Mutating a nanobody against a Clostridium HypC/HybG/HupF family hydrogenase formation chaperone

Target sequence: MGITIPLKVIEIKGNEAVGEINGMRKNVRIDFIDSLEEGDYILINSGVALNKVSKKDALEIKEYMDSMSKL

Starting nanobody, numbered sequentially along the chain: QVQLVESGGGSVQAGGSLRLSCAASGSTFGIFLMGWYRQAPGKQRELVAAIFSDGSTSYADFVKGRFTISRDNAKNTVYLQMNSLKPEDTAVYYCKAIQLASSSRGTSESYWGQGTQVTVSS

Backbone model:
Amino acid sequence: MGITIPLKVIEIKGNEAVGEINGMRKNVRIDFIDSLEEGDYILINSGVALNKVSKKDALEIKEYMDSMSKL
Amino acid sequence: QVQLVESGGGSVQAGGSLRLSCAASGSTFGIFLMGWYRQAPGKQRELVAAIFSDGSTSYADFVKGRFTISRDNAKNTVYLQMNSLKPEDTAVYYCKAIQLASSSRGTSESYWGQGTQVTVSS
Repeated sequence: MGITIPLKVIEIKGNEAVGEINGMRKNVRIDFIDSLEEGDYILINSGVALNKVSKKDALEIKEYMDSMSKL
Repeated sequence: QVQLVESGGGSVQAGGSLRLSCAASGSTFGIFLMGWYRQAPGKQRELVAAIFSDGSTSYADFVKGRFTISRDNAKNTVYLQMNSLKPEDTAVYYCKAIQLASSSRGTSESYWGQGTQVTVSS
């Protein structure tokens, strides 16, 4: 079961990138996204980037995730 | 292009309830998140609640336990059930949607409604 989370792109290597959230780095496949650059924001699921998102939207999604009340 | 229309605002006494609605229309494919913000006079706009495309929900700490967000997927409409209202909940409530791009070259877009007034008197 995968969760969709926002990452900031730190490094791009061909069809893969290193993204970061909350200081943690993750390797992801970026085959579905054109024109990705370092500093861009993406939504990922199960190790695959699904969409590019604006910085504002990424930070807002992260804020909602951070403020979730879960048991 | 997505248009968001809020309804259901009004005046109520403290302890009362209101149900807000936000209907999305236009090119609504790819909406990832719909949610509610509020802004009281002289204050910054703040998050209230959101519902993601997978049905998961998020609530600001100040409204947990009193408000419930829900969605009718067939109508692209979200609802905010507001119970146990306090004078501090008085604000203009705005609906927001985040829409993901349908192509590999696009990025997300955000849309706002015009807002609906909620007034809670003591």

All structures and binding outcomes here were computed predictions, with no experimental measurements behind them.

Step 1 made S58V in CDR2, and it came out behind the starting design in the prediction. The serine had hydrogen-bonded to the backbone of target Y64 and rested against target Y64 and M68. The variant could not be docked reliably. Valine has no hydroxyl, so the loss of that hydrogen bond was a likely cause.

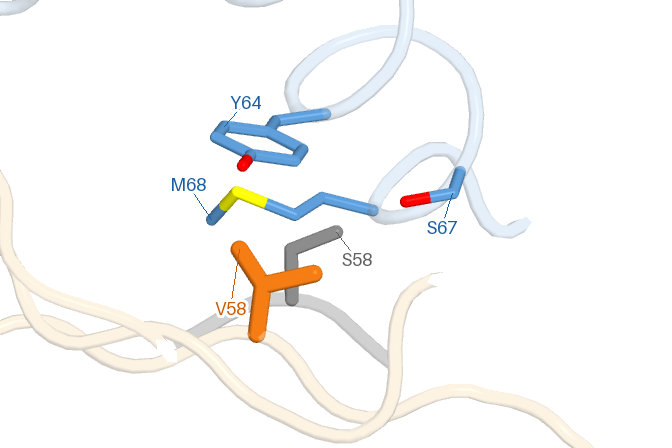
S58V beside target Y64, S67 and M68, with the old side chain in gray, the new one in orange and target residues in blue. Each close-up shows one of several predicted models, with close polar atoms joined by dashes; a bond that most other predictions lack is treated as absent in the text.

Step 2, S108T in CDR3, was expected to hurt badly. S108 had paired backbone to backbone with target K52, hydrogen-bonded to target D57 and the backbone of S54, and lain against V53. With threonine, the binding pose became uncertain. Since the hydroxyl was retained, the added methyl branch probably did not fit this closely surrounded spot.

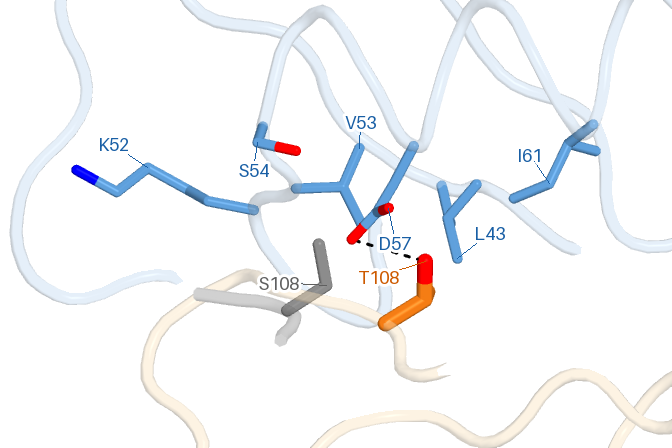
S108T among target L43, K52, V53, S54, D57 and I61.

Step 3 introduced G106D in CDR3, which was predicted to be harmful. The glycine had only grazed target K52, and the variant gave no dependable model of the complex. So faint a contact explained little, though a negative charge may have been unwelcome in this part of the loop.

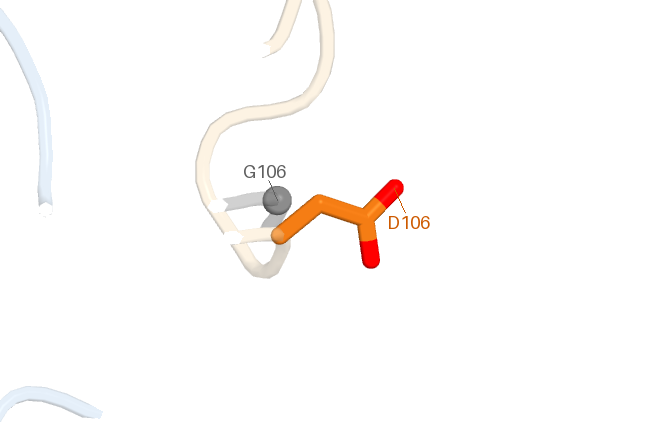
G106D, with no target residue near enough to be drawn.

In step 4, the CDR3 mutation S104L came out behind in the prediction. The serine had sat against target D34, with both a side-chain hydrogen bond and a backbone pairing to it. No reliable pose emerged with leucine, whose long, branched side chain may have crowded the target loop around D34.

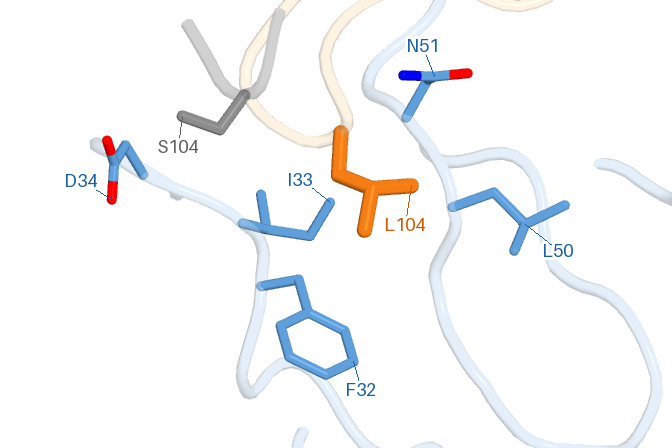
S104L near target F32, I33, D34, L50 and N51.

Step 5, F52V in CDR2, was predicted to be harmless but no help. The phenylalanine had covered target Y64 and M68, while the shorter valine reached only Y64. Binder S56 gained a hydrogen bond to Y64, and binder Y37 lost contact with it. These changes may have offset one another. Step 5 was not carried forward.

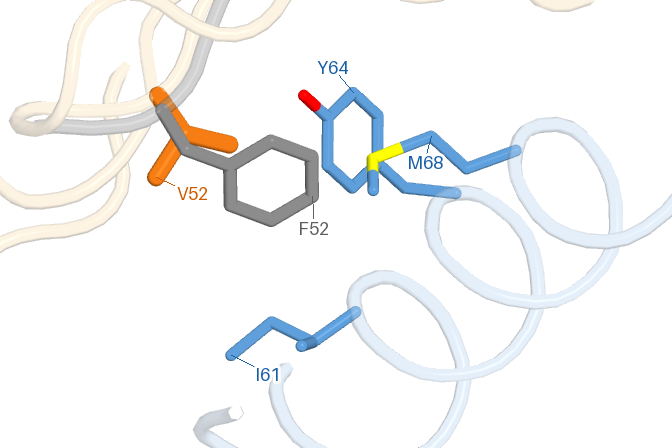
F52V beside target I61, Y64 and M68.

Step 6 made R105Q in CDR3 and left predicted binding about the same. The arginine had formed a salt bridge with target D34 and a hydrogen bond with target S35. Glutamine lost both but still leaned on D34. The charge pair seemed to add little, as is common where water competes for both partners. The arginine stayed.

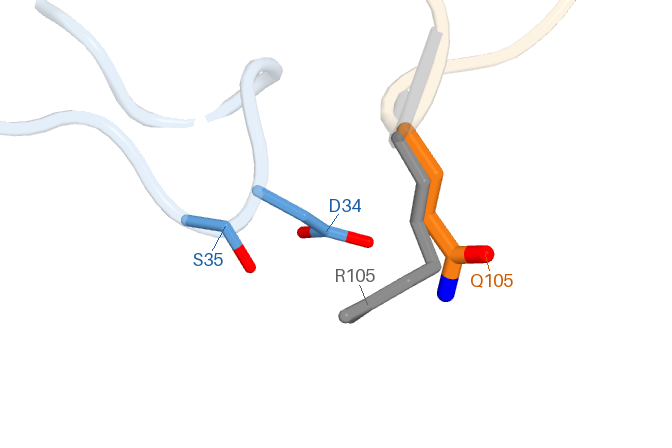
R105Q with target D34 and S35.

Step 7, F32N in CDR1, fell far behind in the prediction. The binder's phenylalanine had nestled against target T4, L43 and I61, a largely nonpolar patch where a strand and a helix meet. The variant could not be placed with confidence. A small, polar asparagine would cover that patch poorly, which suggested that the ring served as a hydrophobic anchor.

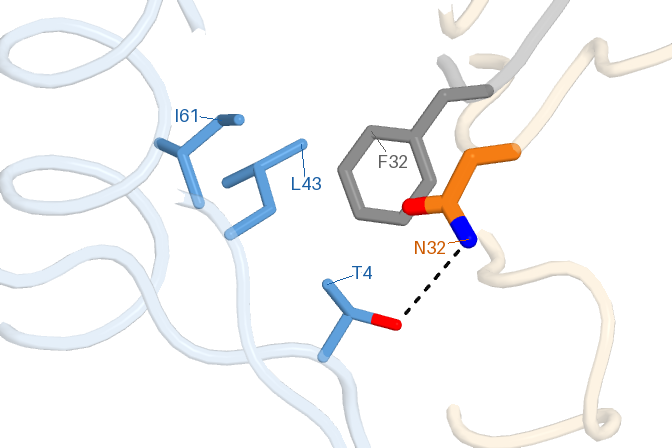
Binder F32N facing target T4, L43 and I61.

In step 8, I98V in CDR3 was predicted to be very harmful. The isoleucine had pressed against D57 and I61 on the target helix, and with valine the model no longer settled on a clear pose. Valine is just one carbon smaller, so this position probably needed enough reach to meet the helix.

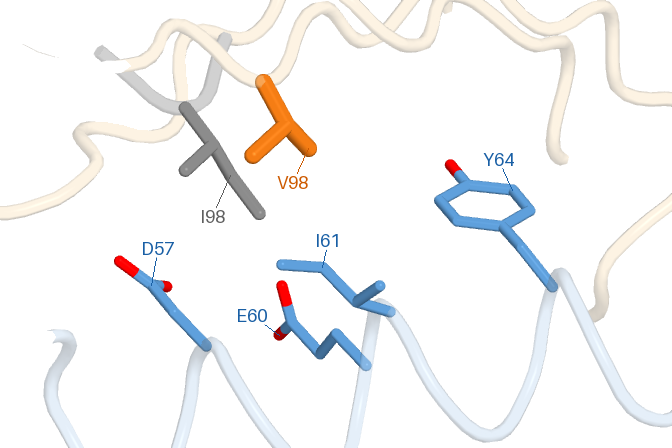
I98V beside target D57, E60, I61 and Y64.

Step 9 made L100I, also in CDR3, and was expected to hurt. The leucine had fitted against target strand residues L43 and N51, whereas the variant's placement was unreliable. The two side chains have the same size and similar hydrophobicity, so isoleucine's branch next to the backbone was the likely misfit.

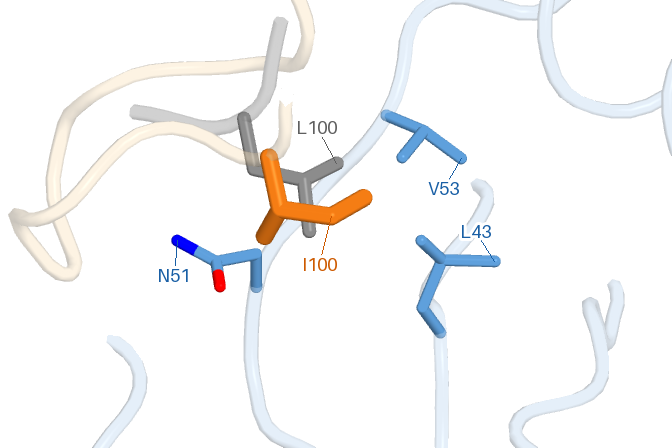
L100I near target L43, N51 and V53.

Step 10 combined A50K, T57D and S58R in CDR2, and the set came out far behind in the prediction. A50 had sat against target Y64, T57 had brushed target M68, and S58 had hydrogen-bonded to the Y64 backbone. No trustworthy pose was found. Long, charged side chains could have crowded the space around Y64, but the blame could not be divided among the three mutations.

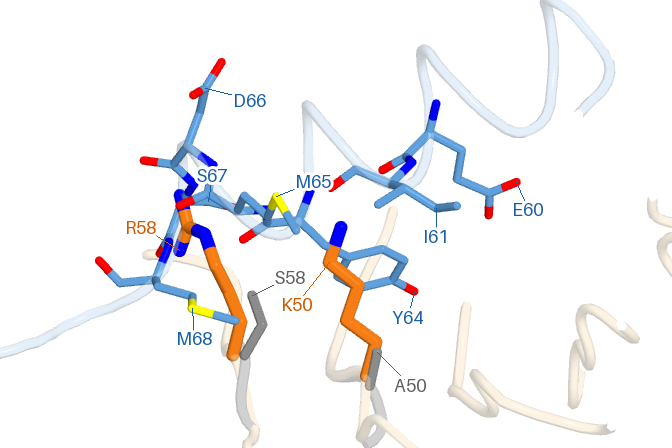
S58R and A50K, with the variant overlaid on the earlier design's pose, near target E60, I61, Y64, M65, D66, S67 and M68.

Step 11 returned to CDR3 with S104A, which was expected neither to help nor to hurt. Alanine gave up the side-chain hydrogen bond to target D34, kept the backbone pairing, and touched target I33 as well as D34. The hydroxyl thus looked dispensable, pointing to bulk as leucine's problem in step 4. The starting design remained the current lead.

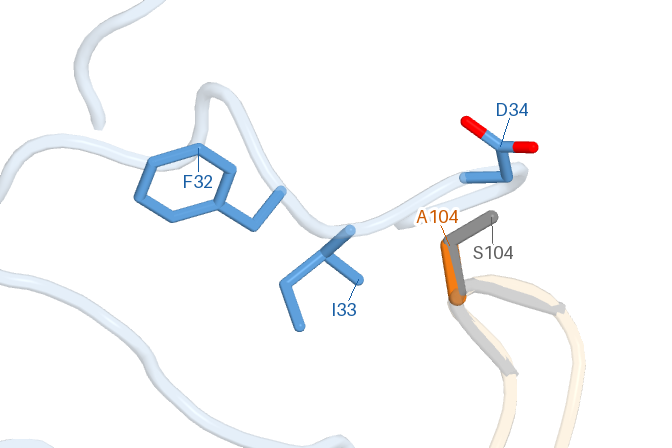
S104A beside target F32, I33 and D34.

Step 12 combined S56L in CDR2 with I98Y and S104P in CDR3, and together they were predicted to be helpful. Y98 kept the isoleucine's contacts with target D57 and I61 and extended to E60, hydrogen-bonding to it. L56 lightly touched target I3 and M68, where serine had grazed only M68. P104, lacking both a hydroxyl and a backbone NH, lost the hydrogen bonds to target D34 and skimmed target F32, I33, L50 and N51.

Nearby, binder L33 reached target I61, binder F52 gained target I3 but lost Y64, and binder K96 added a salt bridge to target D57. Binder Y37 and K96 no longer pressed against target E60, although the K96 salt bridge to it survived. Tyrosine's reach and hydroxyl suited this partly acidic helix face, but no variant isolated its contribution. The triple mutant became the current lead.

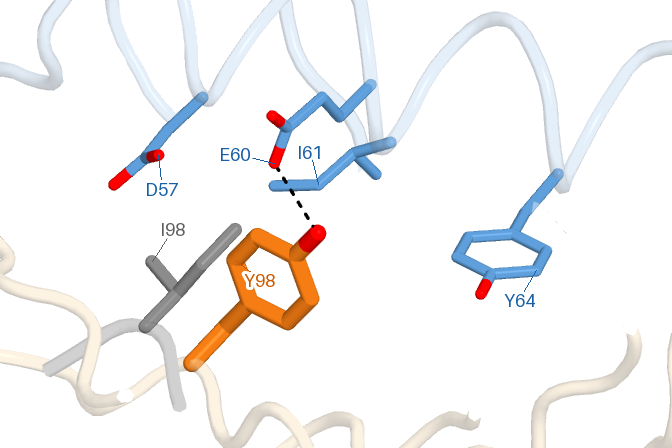
I98Y with target D57, E60, I61 and Y64.

Step 13, D54P in CDR2, came out ahead of the current lead in the prediction. The aspartate had only brushed target I3, and the proline made no consistent contact in this model. Binder F52 regained target Y64, while binder S108 lost target V53. Proline may have stiffened the CDR2 turn, or removing a charge near nonpolar I3 may have helped. D54P was carried forward.

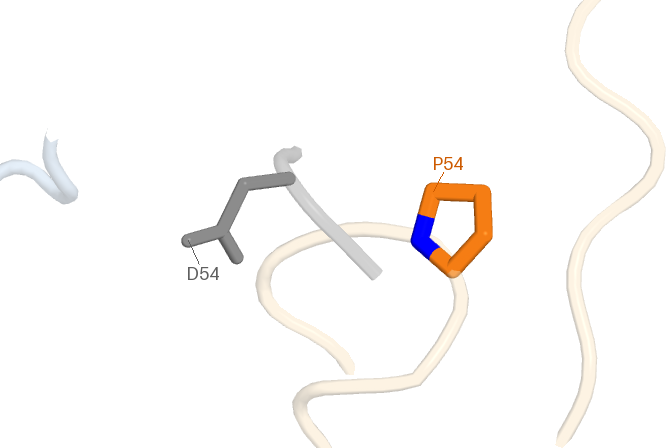
D54P, with the earlier binder overlaid on the variant's pose and no target residue close enough to show.

Step 14 made S58R alone in CDR2, and it was expected to hurt severely. Arginine lay against target S67 and M68 but lost the serine's contact with Y64, including the hydrogen bond to its backbone. Together with the valine result, this suggested a need for a short hydrogen-bond donor next to that part of the helix.

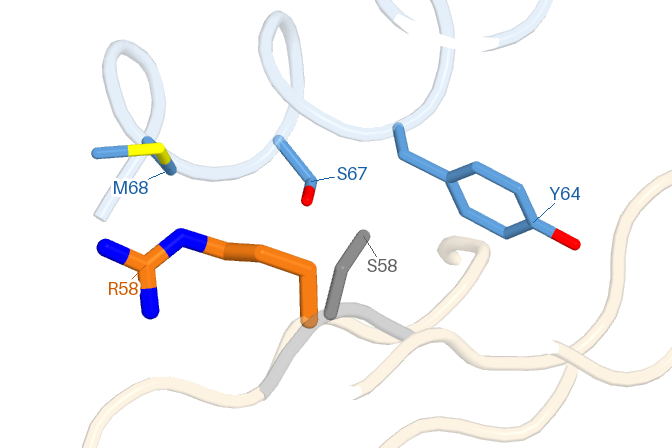
S58R near target Y64, S67 and M68.

In step 15, K96R at the base of CDR3 was predicted to be harmful. Like lysine, arginine formed salt bridges with target D57 and E60 and lay near the positive charge of target K56. Elsewhere, binder S58 picked up target S67, and the backbone of binder framework residue A49 lost a hydrogen bond to target Y64. The bulkier arginine may have shifted the helix, though its own contacts did not explain the drop.

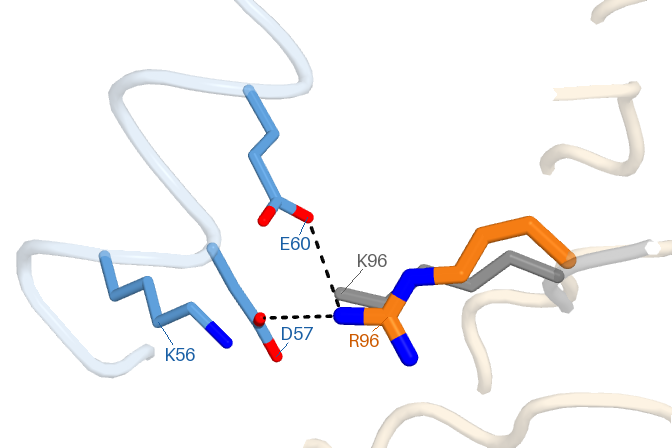
K96R among target K56, D57 and E60.

Step 16, G106I in CDR3, was predicted to be harmless, with no gain over the current lead. The glycine's backbone by now hydrogen-bonded to target N51, and isoleucine preserved that bond. Binder S108 gained a hydrogen bond to the backbone of target K52. Room for isoleucine hinted that charge, more than size, had counted against aspartate in step 3, although that was on a different lead. Glycine was retained.

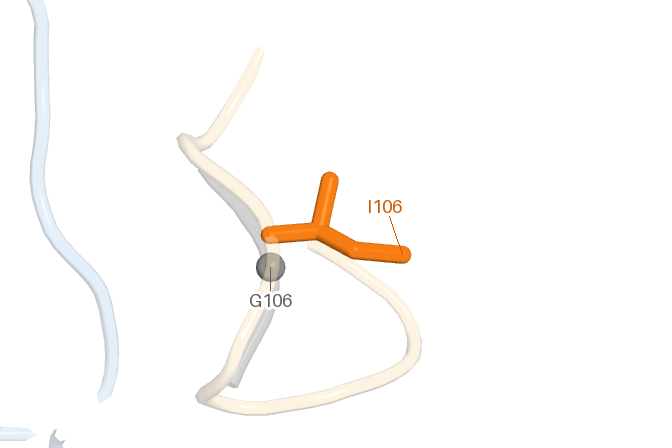
G106I, with no target residue within drawing distance.

Step 17 made F29S in CDR1, which was expected to help. Neither phenylalanine nor serine kept up any contact with the target, and the one change at the interface was that binder S108 again touched target V53. The contacts did not account for the gain, which may have come indirectly through the shape of CDR1. This variant became the current lead.

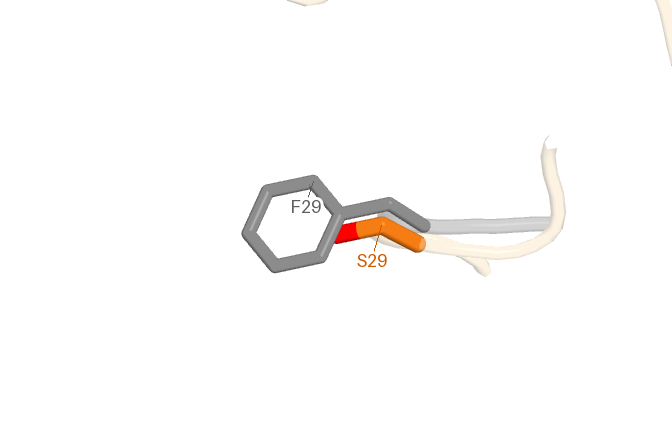
F29S, with no target residue nearby to draw.

Step 18 combined F52Y and Y59H in CDR2 with Y98E in CDR3, and came out far behind in the prediction. F52 had been surrounded by target I3, Y64, M65 and M68, Y59 had grazed target S67, and Y98 had spanned target D57, E60 and I61. The variant had no credible pose. Glutamate would face the like charges of D57 and E60, and a hydroxyl at position 52 would enter a mostly nonpolar pocket, but the effects could not be separated.

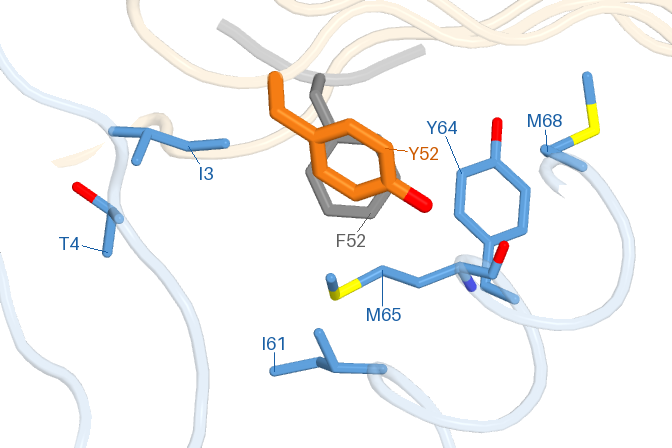
F52Y among target I3, T4, I61, Y64, M65 and M68.

The best design overall was the one from step 17, carrying F29S, D54P, S56L, I98Y and S104P. It came out far ahead of the start in the prediction, with a confidently modelled interface in which binder P54 and L56 both rested on target I3 and binder P104 rested on target F32.

Final sequence: QVQLVESGGGSVQAGGSLRLSCAASGSTSGIFLMGWYRQAPGKQRELVAAIFSPGLTSYADFVKGRFTISRDNAKNTVYLQMNSLKPEDTAVYYCKAYQLASSPRGTSESYWGQGTQVTVSS

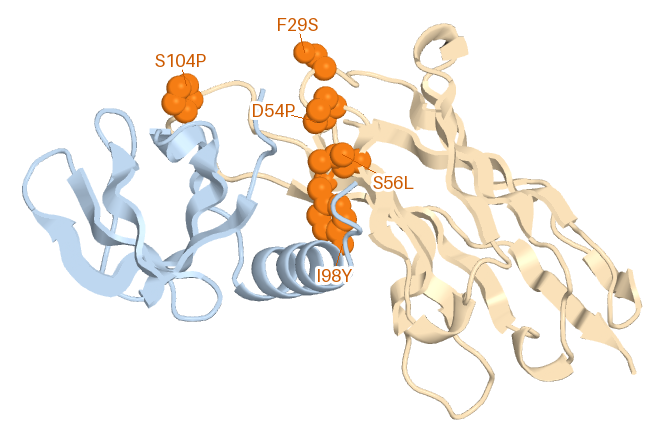
The whole final complex, with the target in pale blue, the binder in pale orange and side chains that differ from the start as orange spheres.

Overall, the predictions favored a binder that gripped the target's helix from D57 to Y64 while running CDR3 along the strand at L50 to K52. The nonpolar surface around target L43 and I61 called for a large hydrophobic side chain such as binder F32, with leucine preferred to isoleucine at 100. Position 98 needed reach, and the best design used tyrosine there to cover the helix and hydrogen-bond to target E60. Lysine was favored over arginine at 96, opposite acidic D57 and E60. Small serines suited binder positions 58 and 108, where they hydrogen-bonded to target backbone. Target Y64 sat against binder Y37, L47, A50 and F52, though valine at 52 was tolerated in the starting design.

Away from these anchors, the predictions favored proline at binder position 54 and serine at 29, and accepted the loss of side-chain bonds from 104 and 105 to target D34. They argued against a small polar residue at 32, valine at 98, larger side chains at 58 or 108, leucine at 104 and aspartate at 106. Charged residues crowding target Y64 and an acid facing D57 and E60 also looked unfavorable, although A50K and Y98E were only tried alongside other mutations.